The target was a Cyanovirin-N domain-containing protein from Agaricomycetes.

Target sequence: MSPNSFLLKLSTLALLTTCTIASPTTAEVQFDEVIPGPGLPTLASLGLTSADLHKPIPRATLATLTEVDPFMRKRWNNECQTWGLTSYINAVACYNYLNSLGSQDCGVDTNIIFCAVGSTYIGGSNVGGIPHTSSACVDVATGALWILNNCNIAGALVQGDAAAYGNGNLVVSIEAY

Starting minibinder sequence: MTDEQFEEAYEKFKYFMDNGGTRFDLKQAFLKEMEDNPKYNLTLKEQLKTLKKLYKKIQEYKK

Backbone model:
């Protein structure tokens, strides 16, 4: 039995977590924890929980999705992938996190994780031939939204890459670890 | 990159995830290898395309 007092049956298999009886039943379903990338705000500092981020993308938001900026298309062609498919629902949680950050700087020198949930991450890669590129995190989220909308398989699995909105030097990726 | 150069990179990295690396760790290691070895002479865009081919081949190997 693990001596850690944070135990609830969350992080690792231990047959000892099978029977945490007598705990009051909570109304909330346990969700994979949303882990911000380095240098990005904690959920606590934003007044958020991981459960707050595990919400479906509003249909109106999906309906406003447009083609990428034609000038940015020439620098990066958005693409769906299938060699590292990951959870659509977990990717949505990371999208919601990044979208909530608005004008927060999402920067990358070479390659970074902006957000991880379970075995899913949303990351960025710098393809501009420059030492550093950055976008507002909401513009990174818009690239992720393209992937979520265009590269999902039956709303269950997803993988792809897309330029951050308005920045063809920053390629956003959704994929499994 | 020539086919021979790609096979060299594949041989270098093919067991990377079997040895405990994540896909993100492999991406970082591959991009650094490209930066450190001028013989490859790839742009970052070409490096990312090559990495995608590498991931596909590694996945096929594991299946």
């Amino acid at each position: 039995m693990s001596p850690n007092s944070f135990l609830l049956k969350l992080s690792t298999l231990a047959l000892l977590t099978t029977c945490t009886i007598a705990s009051p039943t909570t109304a909330e379903v346990q969700f994979d924890e949303v882990i911000p990338g380095p240098g990005l705000p904690t959920l606590a500092s934003l007044g958020l929980t991981s459960a707050d981020l595990h919400k479906p993308i509003p249909r109106a938001t999906l309906a406003t999705l447009t083609e990428v900026d034609p000038f940015m298309r020439k620098r990066w062609n958005n693409e769906c992938q299938t060699w590292g498919l990951t959870s659509y629902i977990n990717a949505v949680a990371c999208y919601n996190y990044l979208n909530s950050l608005g004008s927060q700087d999402c920067g990358v020198d070479t390659n970074i994780i902006f957000c991880a949930v379970g075995s899913t991450y949303i990351g960025g890669s710098n393809v501009g031939g420059i030492p550093h590129t950055s976008s507002a995190c909401v513009d990174v989220a818009t690239g992720a939204l393209w992937i979520l909308n265009n590269c999902n398989i039956a709303g269950a699995l997803v993988q792809g890459d897309a330029a951050a909105y308005g920045n063809g030097n920053l390629v956003v990726s959704i994929e499994a670890y | 990159m020539t086919d021979e150069q790609f096979e060299e990179a594949y041989e270098k990295f093919k067991y990377f995830m079997d040895n405990g690396g994540t896909r993100f760790d492999l991406k970082q290691a591959f991009l650094k290898e490209m930066e450190d070895n001028p013989k490859y002479n790839l742009t970052l865009k070409e490096q990312l395309k090559t990495l995608k081919k590498l991931y596909k081949k590694i996945q096929e190997y594991k299946k």

All structures and effects on binding described here were predicted computationally, and none was measured.

The first mutant, Q28F in helix 2 of the binder, ranked lower than the starting design, which remained the incumbent. A polar amide had become an aromatic ring, but neither design could be placed reliably on the target, so contacts could not explain the decline.

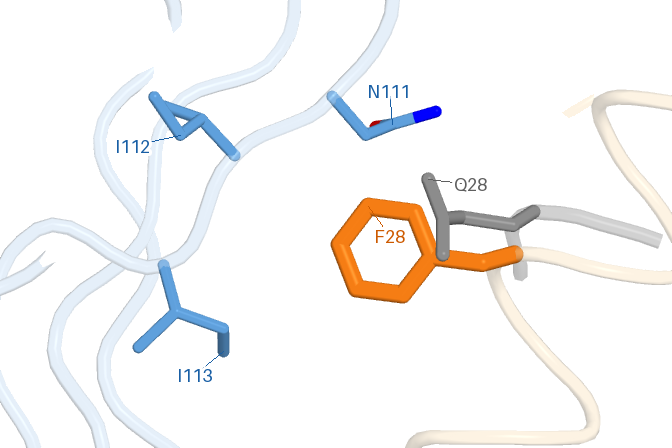
Binder mutation Q28F near target N111, I112 and I113, with the old side chain in gray, the new one in orange and target residues in blue. Each close-up shows one of several predicted models, with close polar atoms joined by dashes; the discussion ignores those that don't recur across predictions.

The double mutation A9V/R23Y was predicted to be harmful and was discarded. It enlarged a small side chain in helix 1 and exchanged a positive charge in helix 2 for a phenol ring. The binding mode remained uncertain, and the two effects could not be separated.

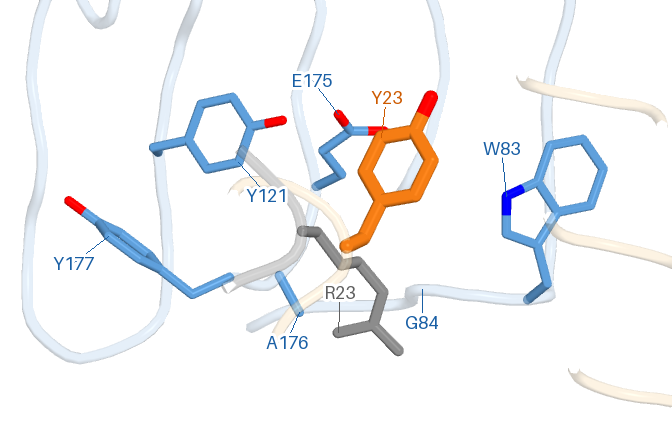
R23Y of the A9V/R23Y mutant, with target W83, G84, Y121, E175, A176 and Y177.

L44I, in helix 3, left predicted affinity essentially unchanged and was not retained. The exchange moved the branch point of an aliphatic side chain without altering its size, and neither version had a well-defined position on the target.

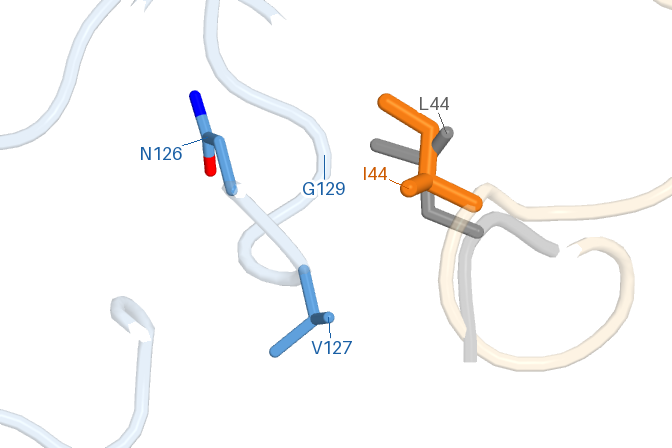
L44I beside target N126, V127 and G129.

Predicted affinity decreased with R23Y/K45L, and the starting design was kept. The mutant lost a positive charge from each of helices 2 and 3, but without a dependable model of the complex the decrease could not be traced to an interaction.

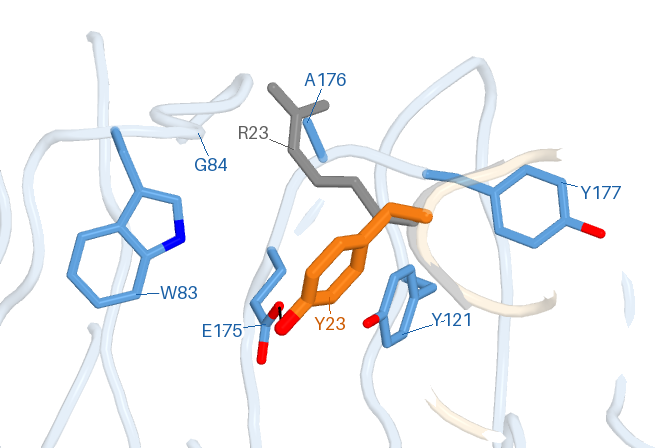
R23Y of the R23Y/K45L mutant, with target W83, G84, Y121, E175, A176 and Y177.

R23Y/K63Q, which combined the same tyrosine with a neutral amide at the binder's C-terminus, also ranked lower and was dropped. Its placement was again unresolved. All three pairs containing R23Y had fallen below the starting design, although none had tested the tyrosine alone.

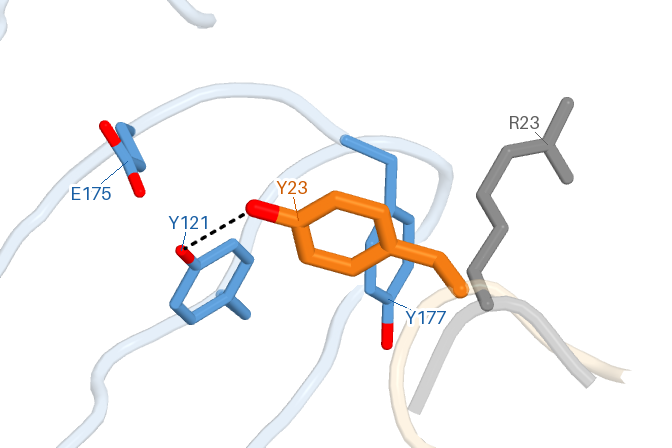
R23Y of the R23Y/K63Q mutant near target Y121, E175 and Y177, with the old binder superimposed on the new pose.

K56I was predicted to be harmless but did not displace the incumbent. Replacing this helix 3 lysine with a branched hydrophobic residue left the interface as ill-defined as before.

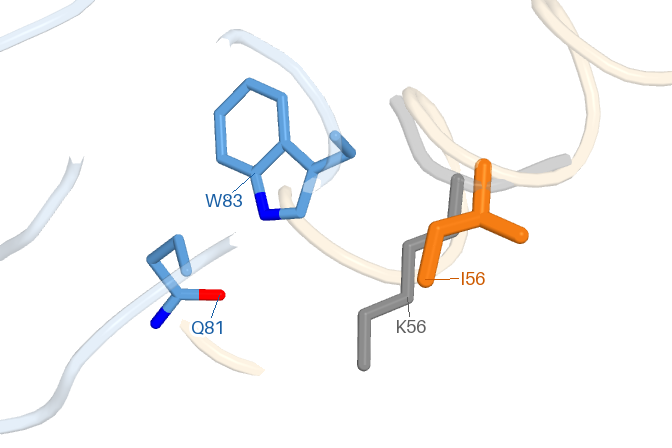
K56I with target Q81 and W83.

The charge reversal K27E in helix 2 was predicted to diminish binding and was rejected. The result suggested that lysine suited this position better than an acid, though neither model was certain enough to identify a partner on the target.

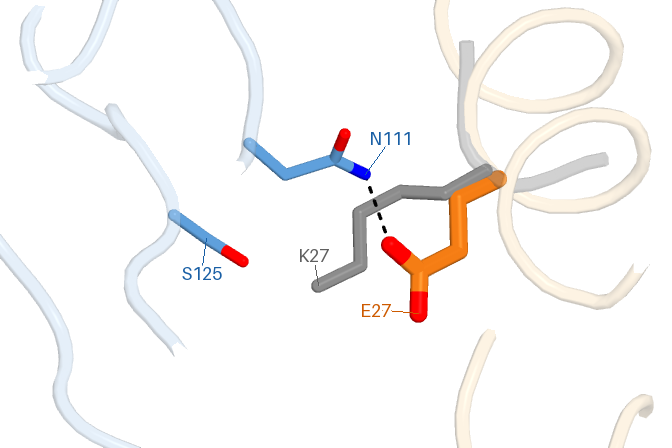
K27E near target N111 and S125, with the old binder overlaid on the new pose.

K45R ranked level with the starting design, which stayed in place. Arginine preserved the positive charge at this helix 3 position, and the binder still lacked a reliable orientation.

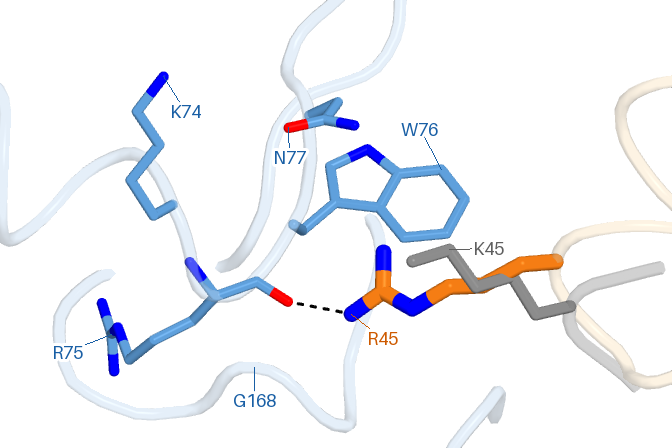
K45R with target K74, R75, W76, N77 and G168.

The helix 3 pair L44I/Y55M was predicted to boost binding greatly, and this mutant became the incumbent. For the first time the binder adopted a credible pose, in which its I44 rested against target V127 and its M55 against target W83. Both were hydrophobic contacts with target loops, and a flexible methionine can adapt well to the broad face of a tryptophan. Because L44I alone had been neutral, Y55M was probably the decisive change, although it was never tested alone and may have depended on the isoleucine.

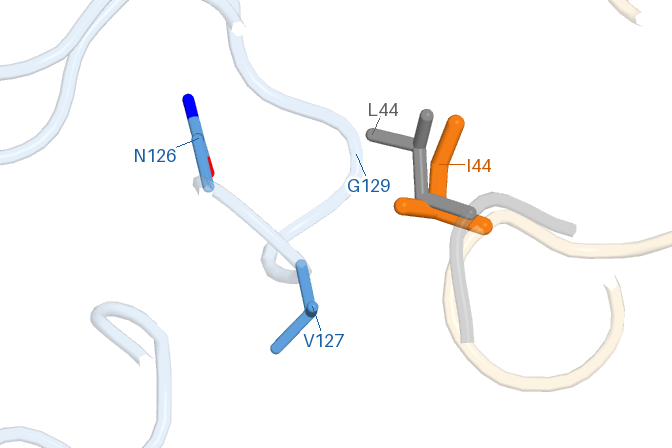
L44I of the L44I/Y55M mutant, with target N126, V127 and G129.

On this background, R23Y increased predicted affinity and was carried forward. The binder's R23 had hydrogen-bonded to the backbone of target W83 and Y177 while lying against those residues and G84. Y23 kept the contacts with W83 and G84, gave up the backbone bonds, and instead packed against and hydrogen-bonded to target E175. Tyrosine plausibly suited the site by offering both a flat ring and a hydroxyl donor.

The pose also shifted. Binder I44 gained a contact with target T110, binder K56 a salt bridge with target E79, and binder Q59 a hydrogen bond with target T82. Meanwhile, binder T22 parted from target Y177, and binder F24 from target N111 and I112. The benefit may therefore have come partly from reseating the whole binder. The earlier R23Y mutants had lacked L44I/Y55M and carried other mutations, and either difference could have accounted for their lower ranks.

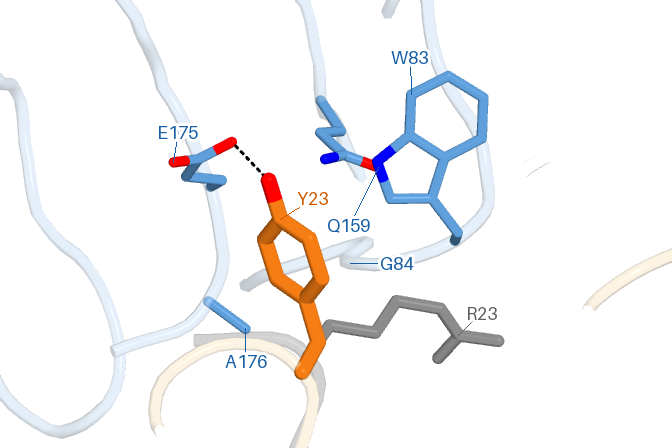
R23Y with target W83, G84, Q159, E175 and A176, the old binder being superimposed on the new pose.

A9V was predicted to be helpful and joined the incumbent. Neither alanine nor valine at this helix 1 position touched the target consistently, so the contacts did not explain the gain. The larger side chain may have improved packing within the binder.

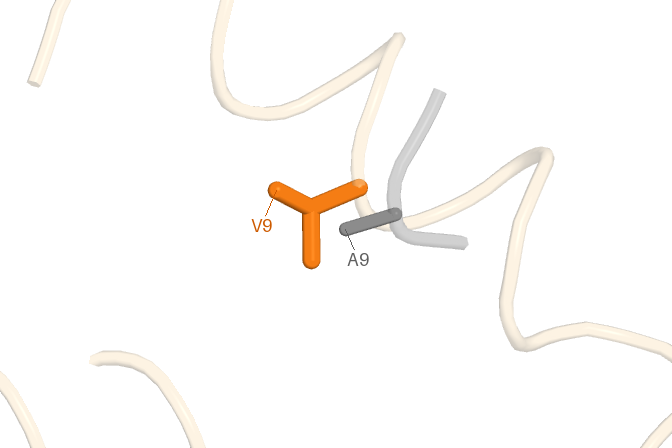
A9V, with no target residue near enough to be shown.

M55F lowered predicted affinity sharply, and methionine was retained. Phenylalanine still lay against target W83, but binder Y23 lost its packing with target G84 and E175 and its hydrogen bond to E175. Since binder positions 23 and 55 both touched W83, a rigid ring at 55 may have disturbed the fit of Y23. That reading was consistent with the poor standing of the designs carrying the original aromatic Y55.

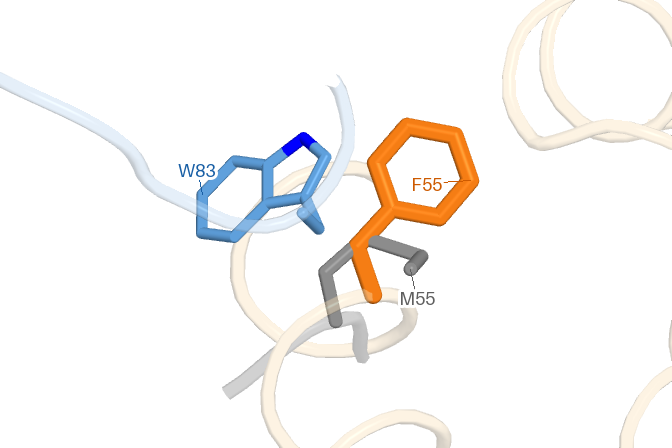
M55F beside target W83.

With E33D, predicted affinity scarcely moved, and the incumbent was kept. The mutation shortened an acidic side chain in helix 2 that had no persistent contact with the target in either form, which probably explained the tolerance.

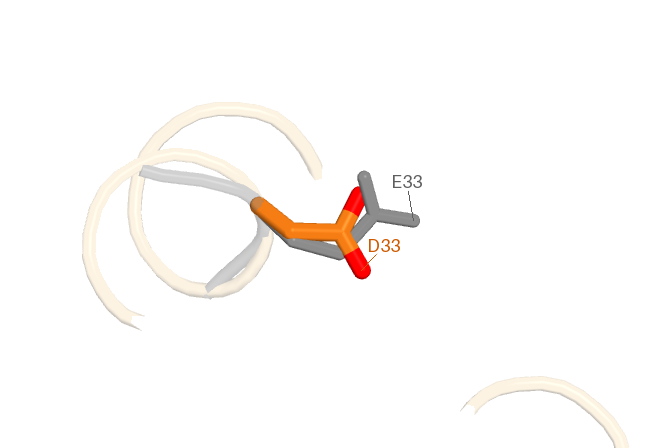
E33D, with no target residue within drawing distance.

The helix 3 mutation K49I was predicted to be harmless, though it was not adopted. Lysine and isoleucine each only grazed target W76, apparently too lightly for the loss of charge or the added hydrophobicity to matter.

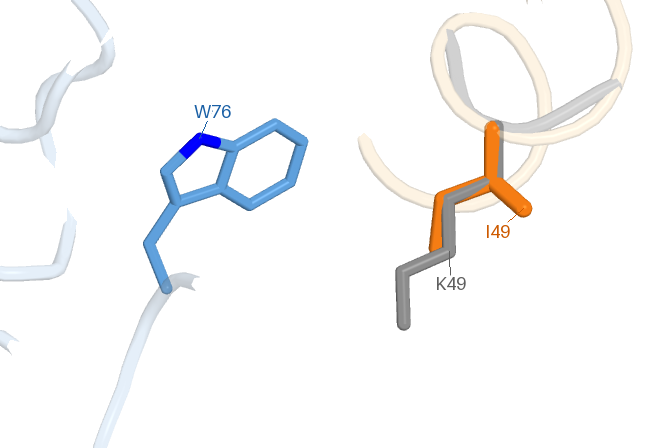
K49I beside target W76.

Y23I ranked far lower than the incumbent and was discarded. Isoleucine retained the contact with target W83 but reached neither G84 nor E175, and it had no hydroxyl with which to form the hydrogen bond. As the pose shifted, binder K52 moved from target W83 to Q81, and the salt bridge between binder K56 and target E79 broke. Hydrophobic contact alone thus seemed insufficient at position 23, where only tyrosine, of the three residues examined, engaged E175.

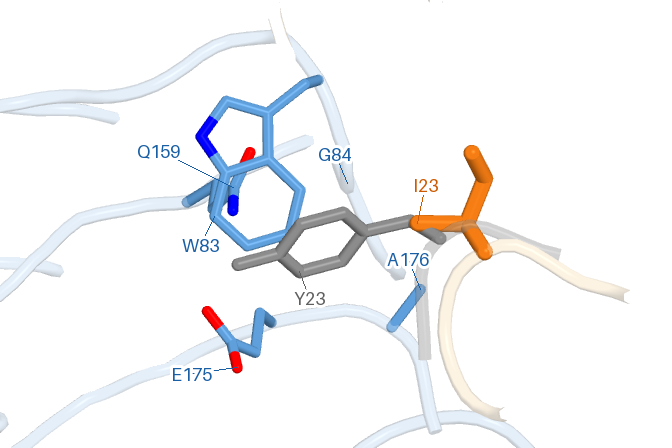
Y23I with target W83, G84, Q159, E175 and A176, the old binder being overlaid on the new pose.

L48A, in helix 3, was predicted to diminish binding severely and was rejected. Leucine had packed against target W76, whereas alanine hardly reached it. The penalty most likely reflected the loss of buried nonpolar surface against the indole ring, and it contrasted with the tolerance of neighboring binder position 49.

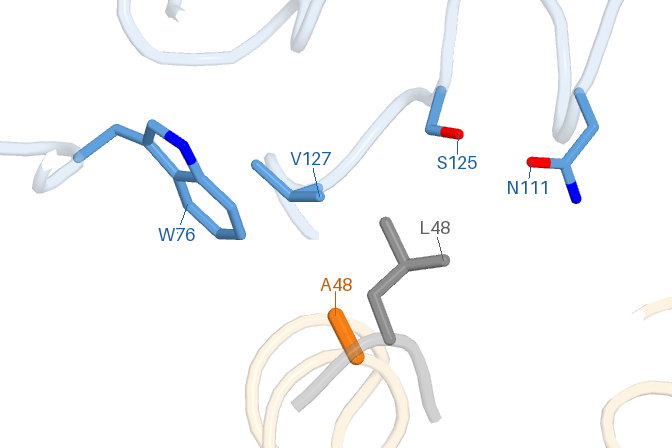
L48A with target W76, N111, S125 and V127.

The best design overall was A9V/R23Y/L44I/Y55M, which ranked far higher than the starting design and had a confidently predicted interface.

Final sequence: MTDEQFEEVYEKFKYFMDNGGTYFDLKQAFLKEMEDNPKYNLTIKEQLKTLKKLMKKIQEYKK

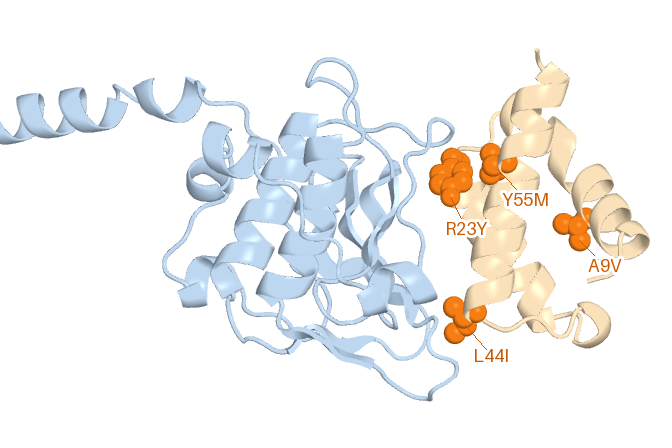
The whole final complex, with the target in pale blue, the binder in pale orange and the side chains that differ from the start as orange spheres.

Taken together, the predictions favored a binder that used helices 2 and 3 to cover the target's loop tryptophans, W76 and W83. The clearest preferences were for a leucine-sized hydrophobic residue at binder position 48 against W76, a flexible methionine at 55 against W83, and a tyrosine at 23 that touched W83 while hydrogen-bonding to target E175. Away from the interface, valine was preferred to alanine at position 9 once the pose was established. Further packing came from binder F24 against target I113, Y121 and Y177, and from binder I44 against target T110, although F24 was never varied and I44 showed no benefit on its own.

Around these contacts, the modelled complex paired binder lysines with target acids: K27 with E175, K52 with E79 and D161, and K56 with E79. Binder K27 also hydrogen-bonded to target Y121, and binder Q59 to target T82, while binder K45 bonded to the backbone of target R75 and lay against W76 and V127. These pairings suggested keeping basic or polar side chains there, but none was mutated after a reliable pose had emerged. The predictions argued most strongly against phenylalanine at binder position 55, isoleucine at 23 and truncation to alanine at 48, and more tentatively against an acid at 27 or phenylalanine at 28.